# Changes to a nanobody against a Paenibacillus DUF4279 protein

Target, a DUF4279 domain-containing protein from Paenibacillus: MSLLSGACSLLIRGEGLDKESIDNNLKITHTGYIIKGQSIKHSKITAPKDVWTYEMKFQQDEKPSTVLRNLIMKLIPVKNYLYDDKFEDICIRMYLQSEWAQMYFDLSAAIIKVLAELNIRFEVSILSWGGVQE

Starting nanobody, numbered sequentially along the chain: EVQLVESGGGVVQPGGSLRLSCAASGSTSDYEGEAWYRQAPGKQRELVALILWNGRTRSADSVKGRFTISRVNAKDTVYLQMNSLRPEDTALYYCYMPLRDVIELFPYWGQGTLVTVSS

Predicted structure:
Amino acid sequence: MSLLSGACSLLIRGEGLDKESIDNNLKITHTGYIIKGQSIKHSKITAPKDVWTYEMKFQQDEKPSTVLRNLIMKLIPVKNYLYDDKFEDICIRMYLQSEWAQMYFDLSAAIIKVLAELNIRFEVSILSWGGVQE
Amino acid sequence: EVQLVESGGGVVQPGGSLRLSCAASGSTSDYEGEAWYRQAPGKQRELVALILWNGRTRSADSVKGRFTISRVNAKDTVYLQMNSLRPEDTALYYCYMPLRDVIELFPYWGQGTLVTVSS
Repeated sequence: MSLLSGACSLLIRGEGLDKESIDNNLKITHTGYIIKGQSIKHSKITAPKDVWTYEMKFQQDEKPSTVLRNLIMKLIPVKNYLYDDKFEDICIRMYLQSEWAQMYFDLSAAIIKVLAELNIRFEVSILSWGGVQE
Repeated sequence: EVQLVESGGGVVQPGGSLRLSCAASGSTSDYEGEAWYRQAPGKQRELVALILWNGRTRSADSVKGRFTISRVNAKDTVYLQMNSLRPEDTALYYCYMPLRDVIELFPYWGQGTLVTVSS
């Protein structure tokens, strides 16, 4: 079964981040940037740190593993930059949303090896609406 | 900040109808879906109906055929049309909307609107 929607993202948190410098060094234009103290879009919570984000949304029928592969392959050439001391936290997040209670995705051994080489935290965030297919 | 405000609750006789509204203030650009829940005295909160980001809906078996959920995107408002009401539908009705930022998924709940079905 395929998931209906989702995204893979790179998140970098720190204080005093320079978003243009990060873009230039990663060769990736951020899709979002939050400044420390700024209200998070949908809540009363304020951001405790600056957050640089790059989000790759799944296209229709696109496998989560394909999007993850595309993201991590962008990072391998610049992996040493990911260890910059200004980055207090860095992770790759896979967001998965499904109408259905049952969900499935897989990661090949090749993808897992690349994730291990990047040596950054990998997170999965899930929203399931609990439907049962007939 | 997003706030959800329910309205349309009240007292009706069995067989009557009510239309509940849930209006969202703020932003719904990251809309994942919305649901109505209800909680009767002494019971656990239960799902009544949901509407998904793609417009698909689902209702609990206990209300299927009687309640219809719908959304008017231009008004950022979700409705629950409640027909053929029964005494067991008496409850406090809440709307629920999860909104996603790339950073986090935030659950939002309304304060609730009371529906009383009595003869």

Nothing was measured in the lab; all structures and outcomes were computed predictions.

## Mutant 1

In the presence of p.Ser29Leu and p.Tyr96Val, predicted binding was diminished. In the parent sequence, CDR1 Ser29 had grazed target Lys41, and CDR3 Tyr96 had rested against target Trp129. The mutant could not be placed reliably, so the loss had no structural explanation. Both changes were dropped.

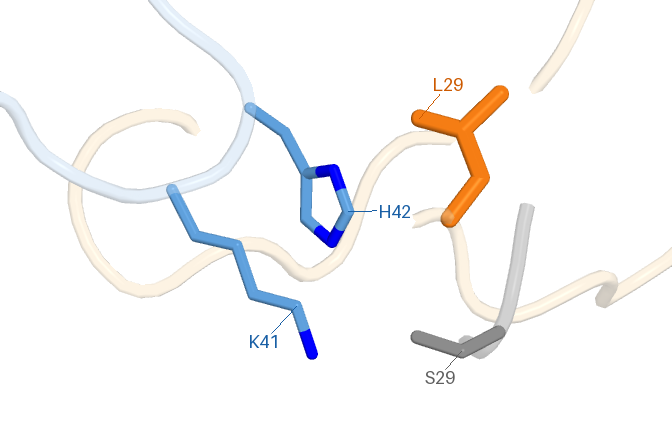
The p.Ser29Leu change, laid onto the parent's pose near target Lys41 and His42, with the old side chain gray, the new one orange and target residues blue. Throughout, dashed lines are the polar contacts of just the one model drawn; the description keeps to bonds found in a majority of the models.

## Mutant 2

With p.Leu52Ala and p.Phe106Tyr, the target was expected to be held more weakly. CDR2 Leu52 had lain against target Glu99 and Trp129, and CDR3 Phe106 against target Ile40 and Ser43. Trimming the leucine or adding a hydroxyl to the ring might have hurt, but the mutant's pose was too uncertain to tell. Neither change was kept.

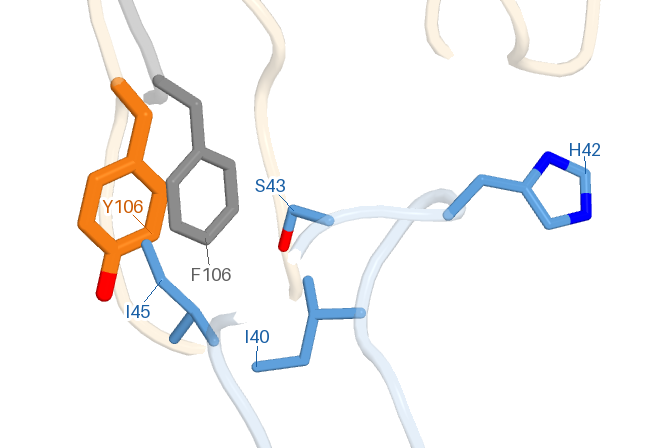
The p.Phe106Tyr change with target Ile40, His42, Ser43 and Ile45.

## Mutant 3

Swapping in p.Asp101Thr and p.Pro107Leu, both in CDR3, gave a stronger predicted binder, which became the parent sequence. Asp101 had only brushed target residues 40–42, whereas Thr101 packed against target Ile40, plausibly a better neighbour for a methyl group than for a charge. Position 107 made no stable contact either way, though removing proline might have relaxed the loop. Framework Tyr37 gained a hydrogen bond to the target's Trp129 backbone, while the binder's Asp30, Trp53 and Leu99 lost contacts. Neither change could be credited alone.

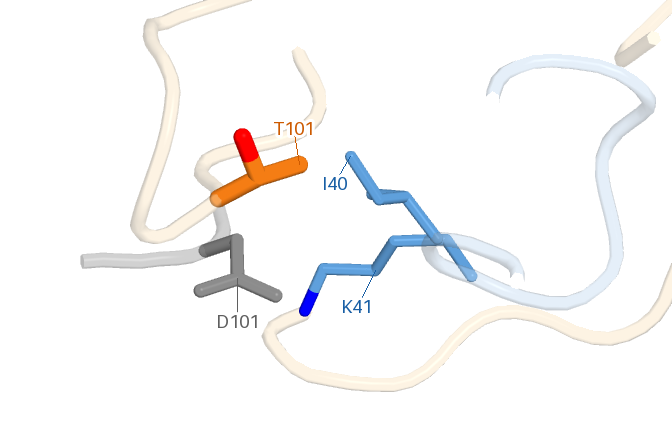
The p.Asp101Thr change with target Ile40 and Lys41.

## Mutant 4

The pair p.Arg58His and p.Leu105Ala fell far below the parent sequence in the predictions and was discarded. CDR2 Arg58 had formed a salt bridge with target Glu99, and CDR3 Leu105 had contacted target Leu127. Histidine is shorter and mostly neutral, and alanine offers little hydrophobic surface, but without a dependable pose either explanation remained conjecture.

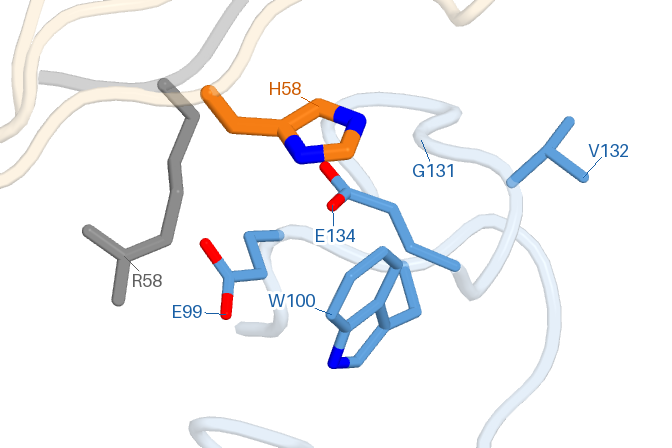
The p.Arg58His change with target Glu99, Trp100 and Glu134.

## Mutant 5

With p.Ser29Glu and p.Glu32Ala in CDR1, predicted binding was reduced. Glu29 gained a salt bridge to target Lys41, but Ala32 gave up the glutamate's hydrogen bonds to target Tyr95 and Gln97 and its packing against Tyr95 and Leu127. The binder's Ala35 and Tyr37 also lost their hold on target Trp129. The new charge pair apparently could not repay those losses, and the parent sequence stayed.

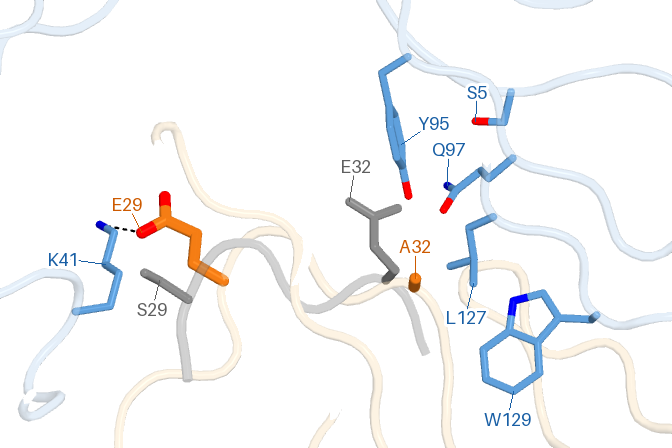
The p.Glu32Ala and p.Ser29Glu changes with target Lys41, Tyr95, Gln97 and Leu127.

## Mutant 6

Adopting p.Arg100Ser and p.Leu105Ile in CDR3 was predicted to loosen the grip on the target. Ser100 still touched target Tyr95 but lost the arginine's salt bridge to target Glu55. Ile105, branching closer to the backbone, only skimmed target Leu127, where leucine had packed. Either loss could have mattered, and neither change was retained.

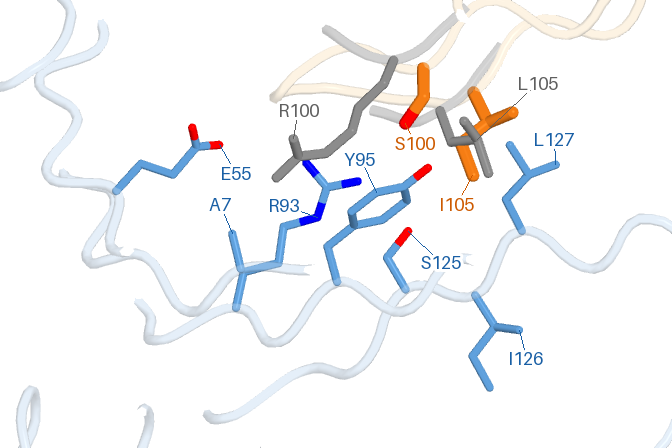
The p.Arg100Ser and p.Leu105Ile changes with target Glu55, Tyr95 and Leu127.

## Mutant 7

Swapping in p.Phe106Asn left a much weaker predicted binder, which was set aside. In this parent, the CDR3 ring lay against target Ile45, which the small, polar asparagine hardly reached. The binder's Glu32, Tyr37 and Arg58 also lost contacts while its Trp53 gained some, suggesting that the phenylalanine helped seat the whole nanobody.

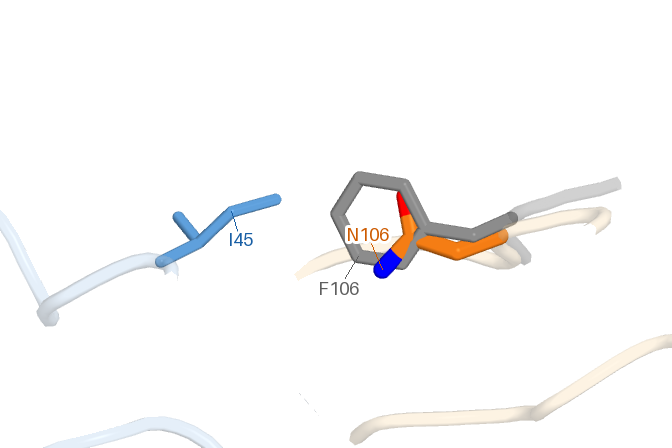
The p.Phe106Asn change with target Ile45.

## Mutant 8

The single change p.Pro98Ala far outperformed the parent sequence in the predictions and was carried forward. Alanine contacted target Leu127 and Trp129 just as proline had, so local contacts did not explain the gain. Elsewhere, the binder's Ser29 backbone and Asp30 gained hydrogen bonds to target His42, and its Glu32 traded packing against target Leu127 for Gln97, while Thr101 and Val102 each lost a contact. Removing the proline's constraint may have let CDR3 settle more favourably.

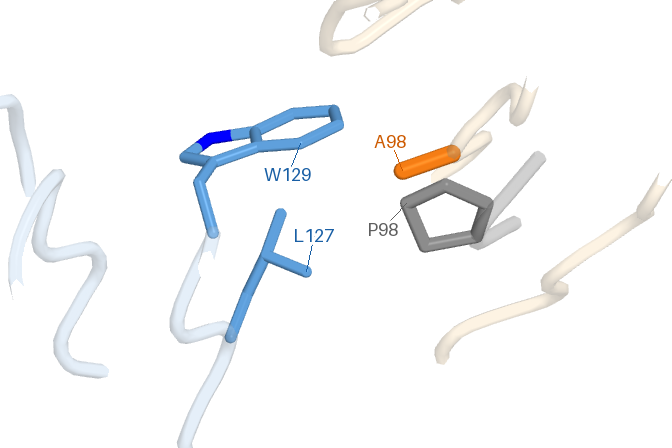
The p.Pro98Ala change with target Leu127 and Trp129.

## Mutant 9

In the presence of p.Arg58Lys and p.Tyr96Leu, predicted binding was essentially unaffected, and the parent sequence remained. Lys58 stayed against target Glu99 without the salt bridge, and Leu96 still met target Trp129. Neither that bridge nor an aromatic ring at 96 seemed indispensable, although new packing by the binder's Leu50 and Val102 may have compensated.

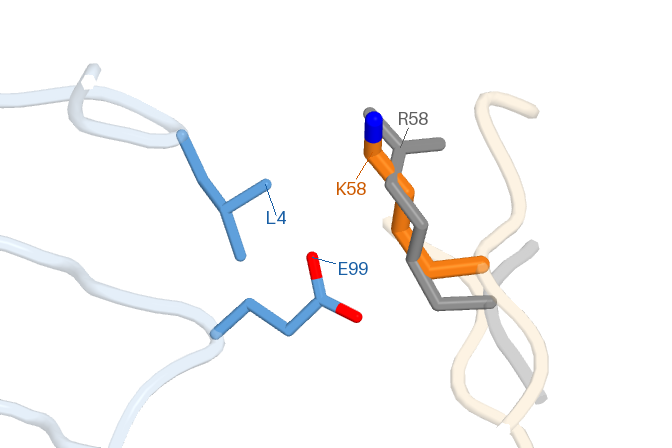
The p.Arg58Lys change with target Leu4 and Glu99.

## Mutant 10

With p.Arg100Ile, the target was expected to be held far more weakly, and the change was rejected. Like serine earlier, isoleucine kept contact with target Tyr95 but could not pair with target Glu55. The binder's Glu32 again lost its packing against Tyr95, and its Ile103 slipped off target Val51. Both replacements pointed to a need for arginine's reach and positive charge.

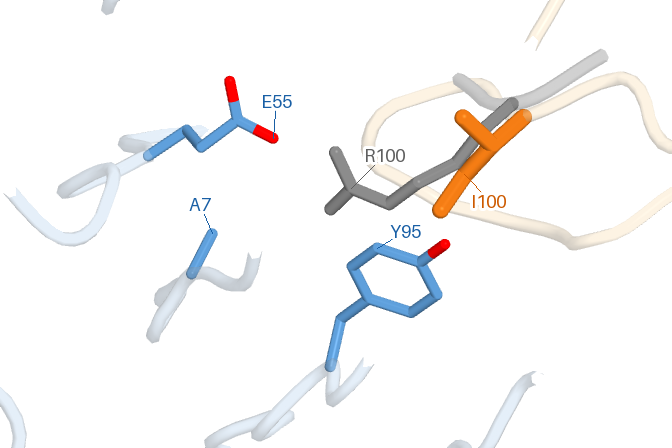
The p.Arg100Ile change with target Ala7, Glu55 and Tyr95.

## Mutant 11

Introducing p.Arg56Gln and p.Glu104Tyr produced a stronger predicted binder and a new parent sequence. In CDR2, Gln56 gave up the arginine's hydrogen bond to the target's Leu4 backbone. In CDR3, Glu104 had scarcely met target Arg93, whereas Tyr104 lay against target Ile40. The binder's Phe106 joined it there, and its Ile103 reached target Thr53. Better hydrophobic cover of Ile40 was a plausible cause, though the changes were not separated.

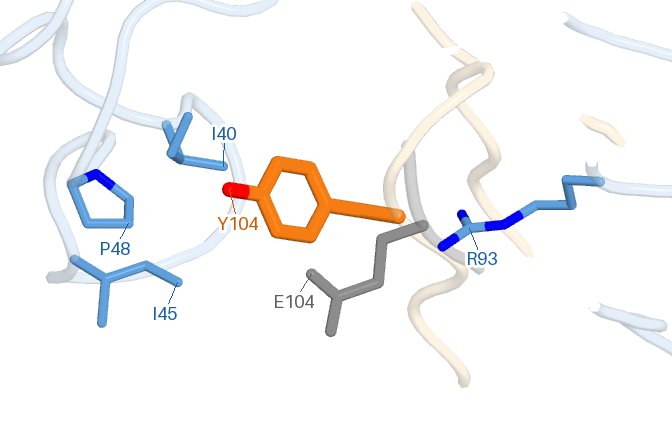
The p.Glu104Tyr change with target Ile40, Ile45, Pro48 and Arg93.

## Mutant 12

The pair p.Ser29Asp and p.Tyr104Phe roughly matched the parent sequence in the predictions and was not kept. Asp29 formed a salt bridge with target Lys41 and a backbone hydrogen bond to target His42, without net benefit. Phe104 still covered target Ile40, although the binder's Phe106 lost that contact. The tyrosine hydroxyl therefore seemed dispensable.

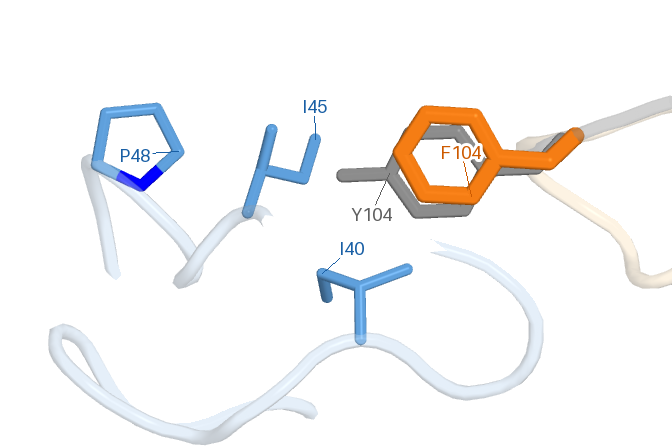
The p.Tyr104Phe change with target Ile40, Ile45 and Pro48.

## Mutant 13

With p.Thr28Asn, predicted binding hardly moved, so threonine stayed. This CDR1 residue had only brushed target His42, and asparagine found no lasting partner. The binder's neighbouring Ser27 lost its backbone hydrogen bond to His42, suggesting that this bond contributed little.

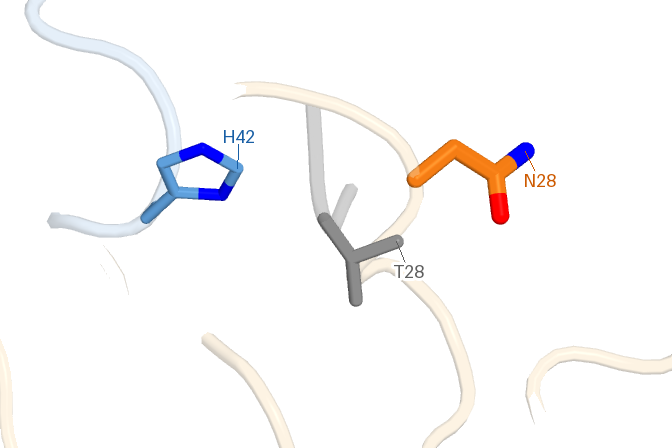
The p.Thr28Asn change with target His42.

## Mutant 14

Adopting p.Glu34Ala was predicted to leave the target held about equally tightly. Both side chains at this CDR1 position merely grazed target Trp129, so the glutamate apparently had little to give up. The parent sequence was retained.

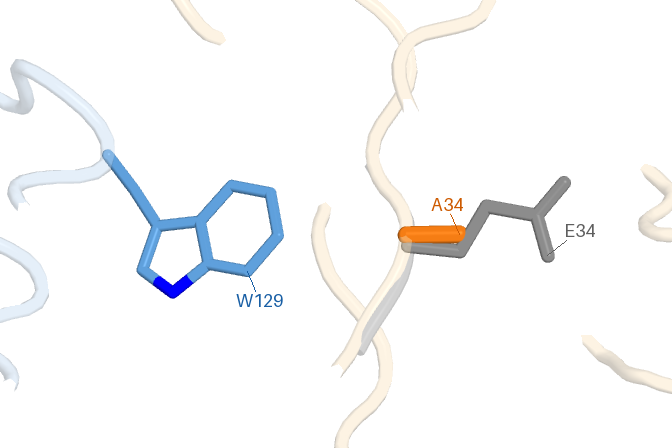
The p.Glu34Ala change with target Trp129.

## Mutant 15

Swapping in p.Val102Pro and p.Ile103Leu gave a binder predicted to behave much like the parent sequence, which stayed. Pro102 lost valine's contact with target Thr53 but kept Glu55. Leu103 retained target Ile34, Val51 and Thr53 and added Leu11. Both CDR3 residues preserved their backbone hydrogen bonds to target Arg93, which may explain the tolerance.

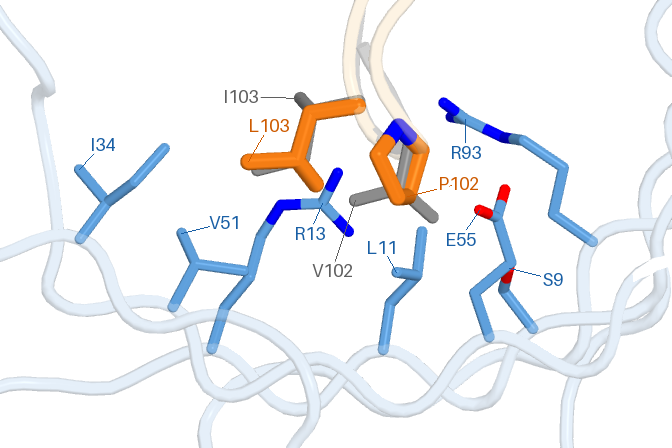
The p.Ile103Leu and p.Val102Pro changes with target Leu11, Ile34, Val51, Glu55 and Arg93.

## Mutant 16

Alone, p.Ile103Leu came out about level with the parent sequence in the predictions and was not adopted. Leucine again added target Leu11 to isoleucine's contacts, while the binder's Phe106 left target Ile40. This largely hydrophobic patch seemed to accept either isomer.

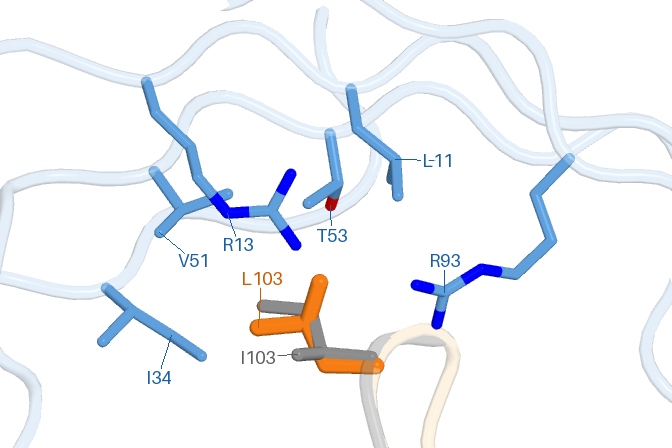
The p.Ile103Leu change with target Leu11, Ile34, Val51 and Thr53.

## Mutant 17

In the presence of p.Tyr96Gln, predicted binding was little altered, and tyrosine remained. Glutamine lay against target Trp129, as tyrosine and leucine had. The position thus appeared to accept varied chemistry, although valine, tried only with p.Ser29Leu, remained in doubt.

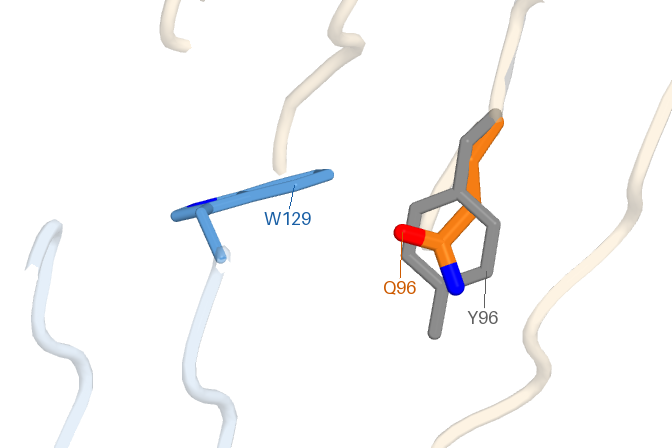
The p.Tyr96Gln change with target Trp129.

## Mutant 18

With p.Gly33Met and p.Ala35Ser in CDR1, the target was expected to be held much more weakly. Met33 pressed against target Trp129, which glycine had only skimmed, while Ser35 lost alanine's contact with that ring. The binder's Leu47, Leu50 and Ala98 lost contacts nearby, despite gains elsewhere. Crowding by methionine or the polarity of serine could have disturbed this site, and both changes were dropped.

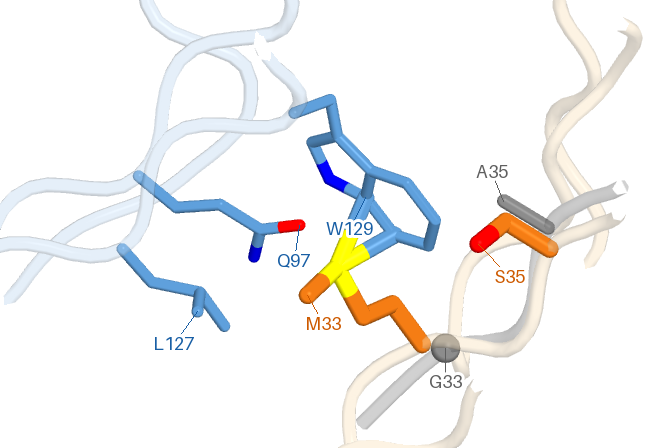
The p.Gly33Met and p.Ala35Ser changes with target Gln97, Leu127 and Trp129.

## The final design and the target's preferences

Mutant 11 was the best overall, carrying p.Arg56Gln, p.Pro98Ala, p.Asp101Thr, p.Glu104Tyr and p.Pro107Leu. It was predicted to bind far better than the starting nanobody, with a confidently modelled interface.

Final sequence: EVQLVESGGGVVQPGGSLRLSCAASGSTSDYEGEAWYRQAPGKQRELVALILWNGQTRSADSVKGRFTISRVNAKDTVYLQMNSLRPEDTALYYCYMALRTVIYLFLYWGQGTLVTVSS

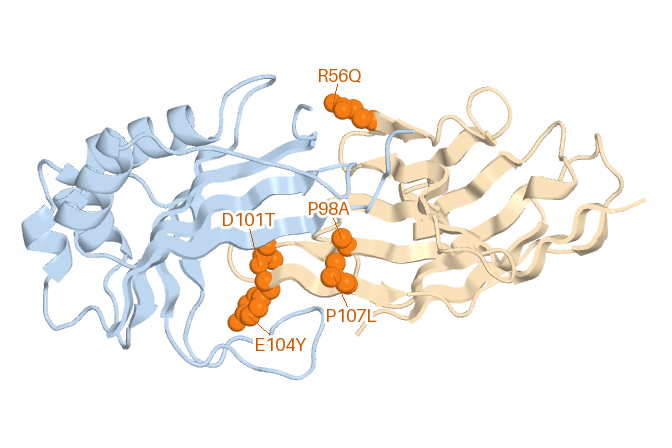
The final complex, with the target pale blue, the binder pale orange and side chains that differ from the start as orange spheres.

On the target's strands, the predictions favoured a long, positive side chain, the binder's Arg100, paired with target Glu55. Its Glu32 supplied hydrogen bonds to target Tyr95 and Gln97. Binder position 103 suited isoleucine or leucine against target Ile34 and Val51, with the backbone at 102 and 103 bonded to target Arg93.

Around target Trp129, the predictions favoured alanine over proline at binder position 98, the clearest single gain. That ring was also met by the binder's Ala35, Tyr37, Leu47, Leu50 and the more permissive position 96. On the target loop bearing Ile40 and His42, they favoured phenylalanine at binder position 106 and probably an aromatic ring at 104.

The clearest changes to avoid were isoleucine for the binder's Arg100 and asparagine for its Phe106. Paired changes also argued, less conclusively, against stripping Glu32, altering Leu105, or adding bulk at 33 and polarity at 35. An acidic residue at binder position 29 reached target Lys41, but neither mutant carrying one improved predicted binding.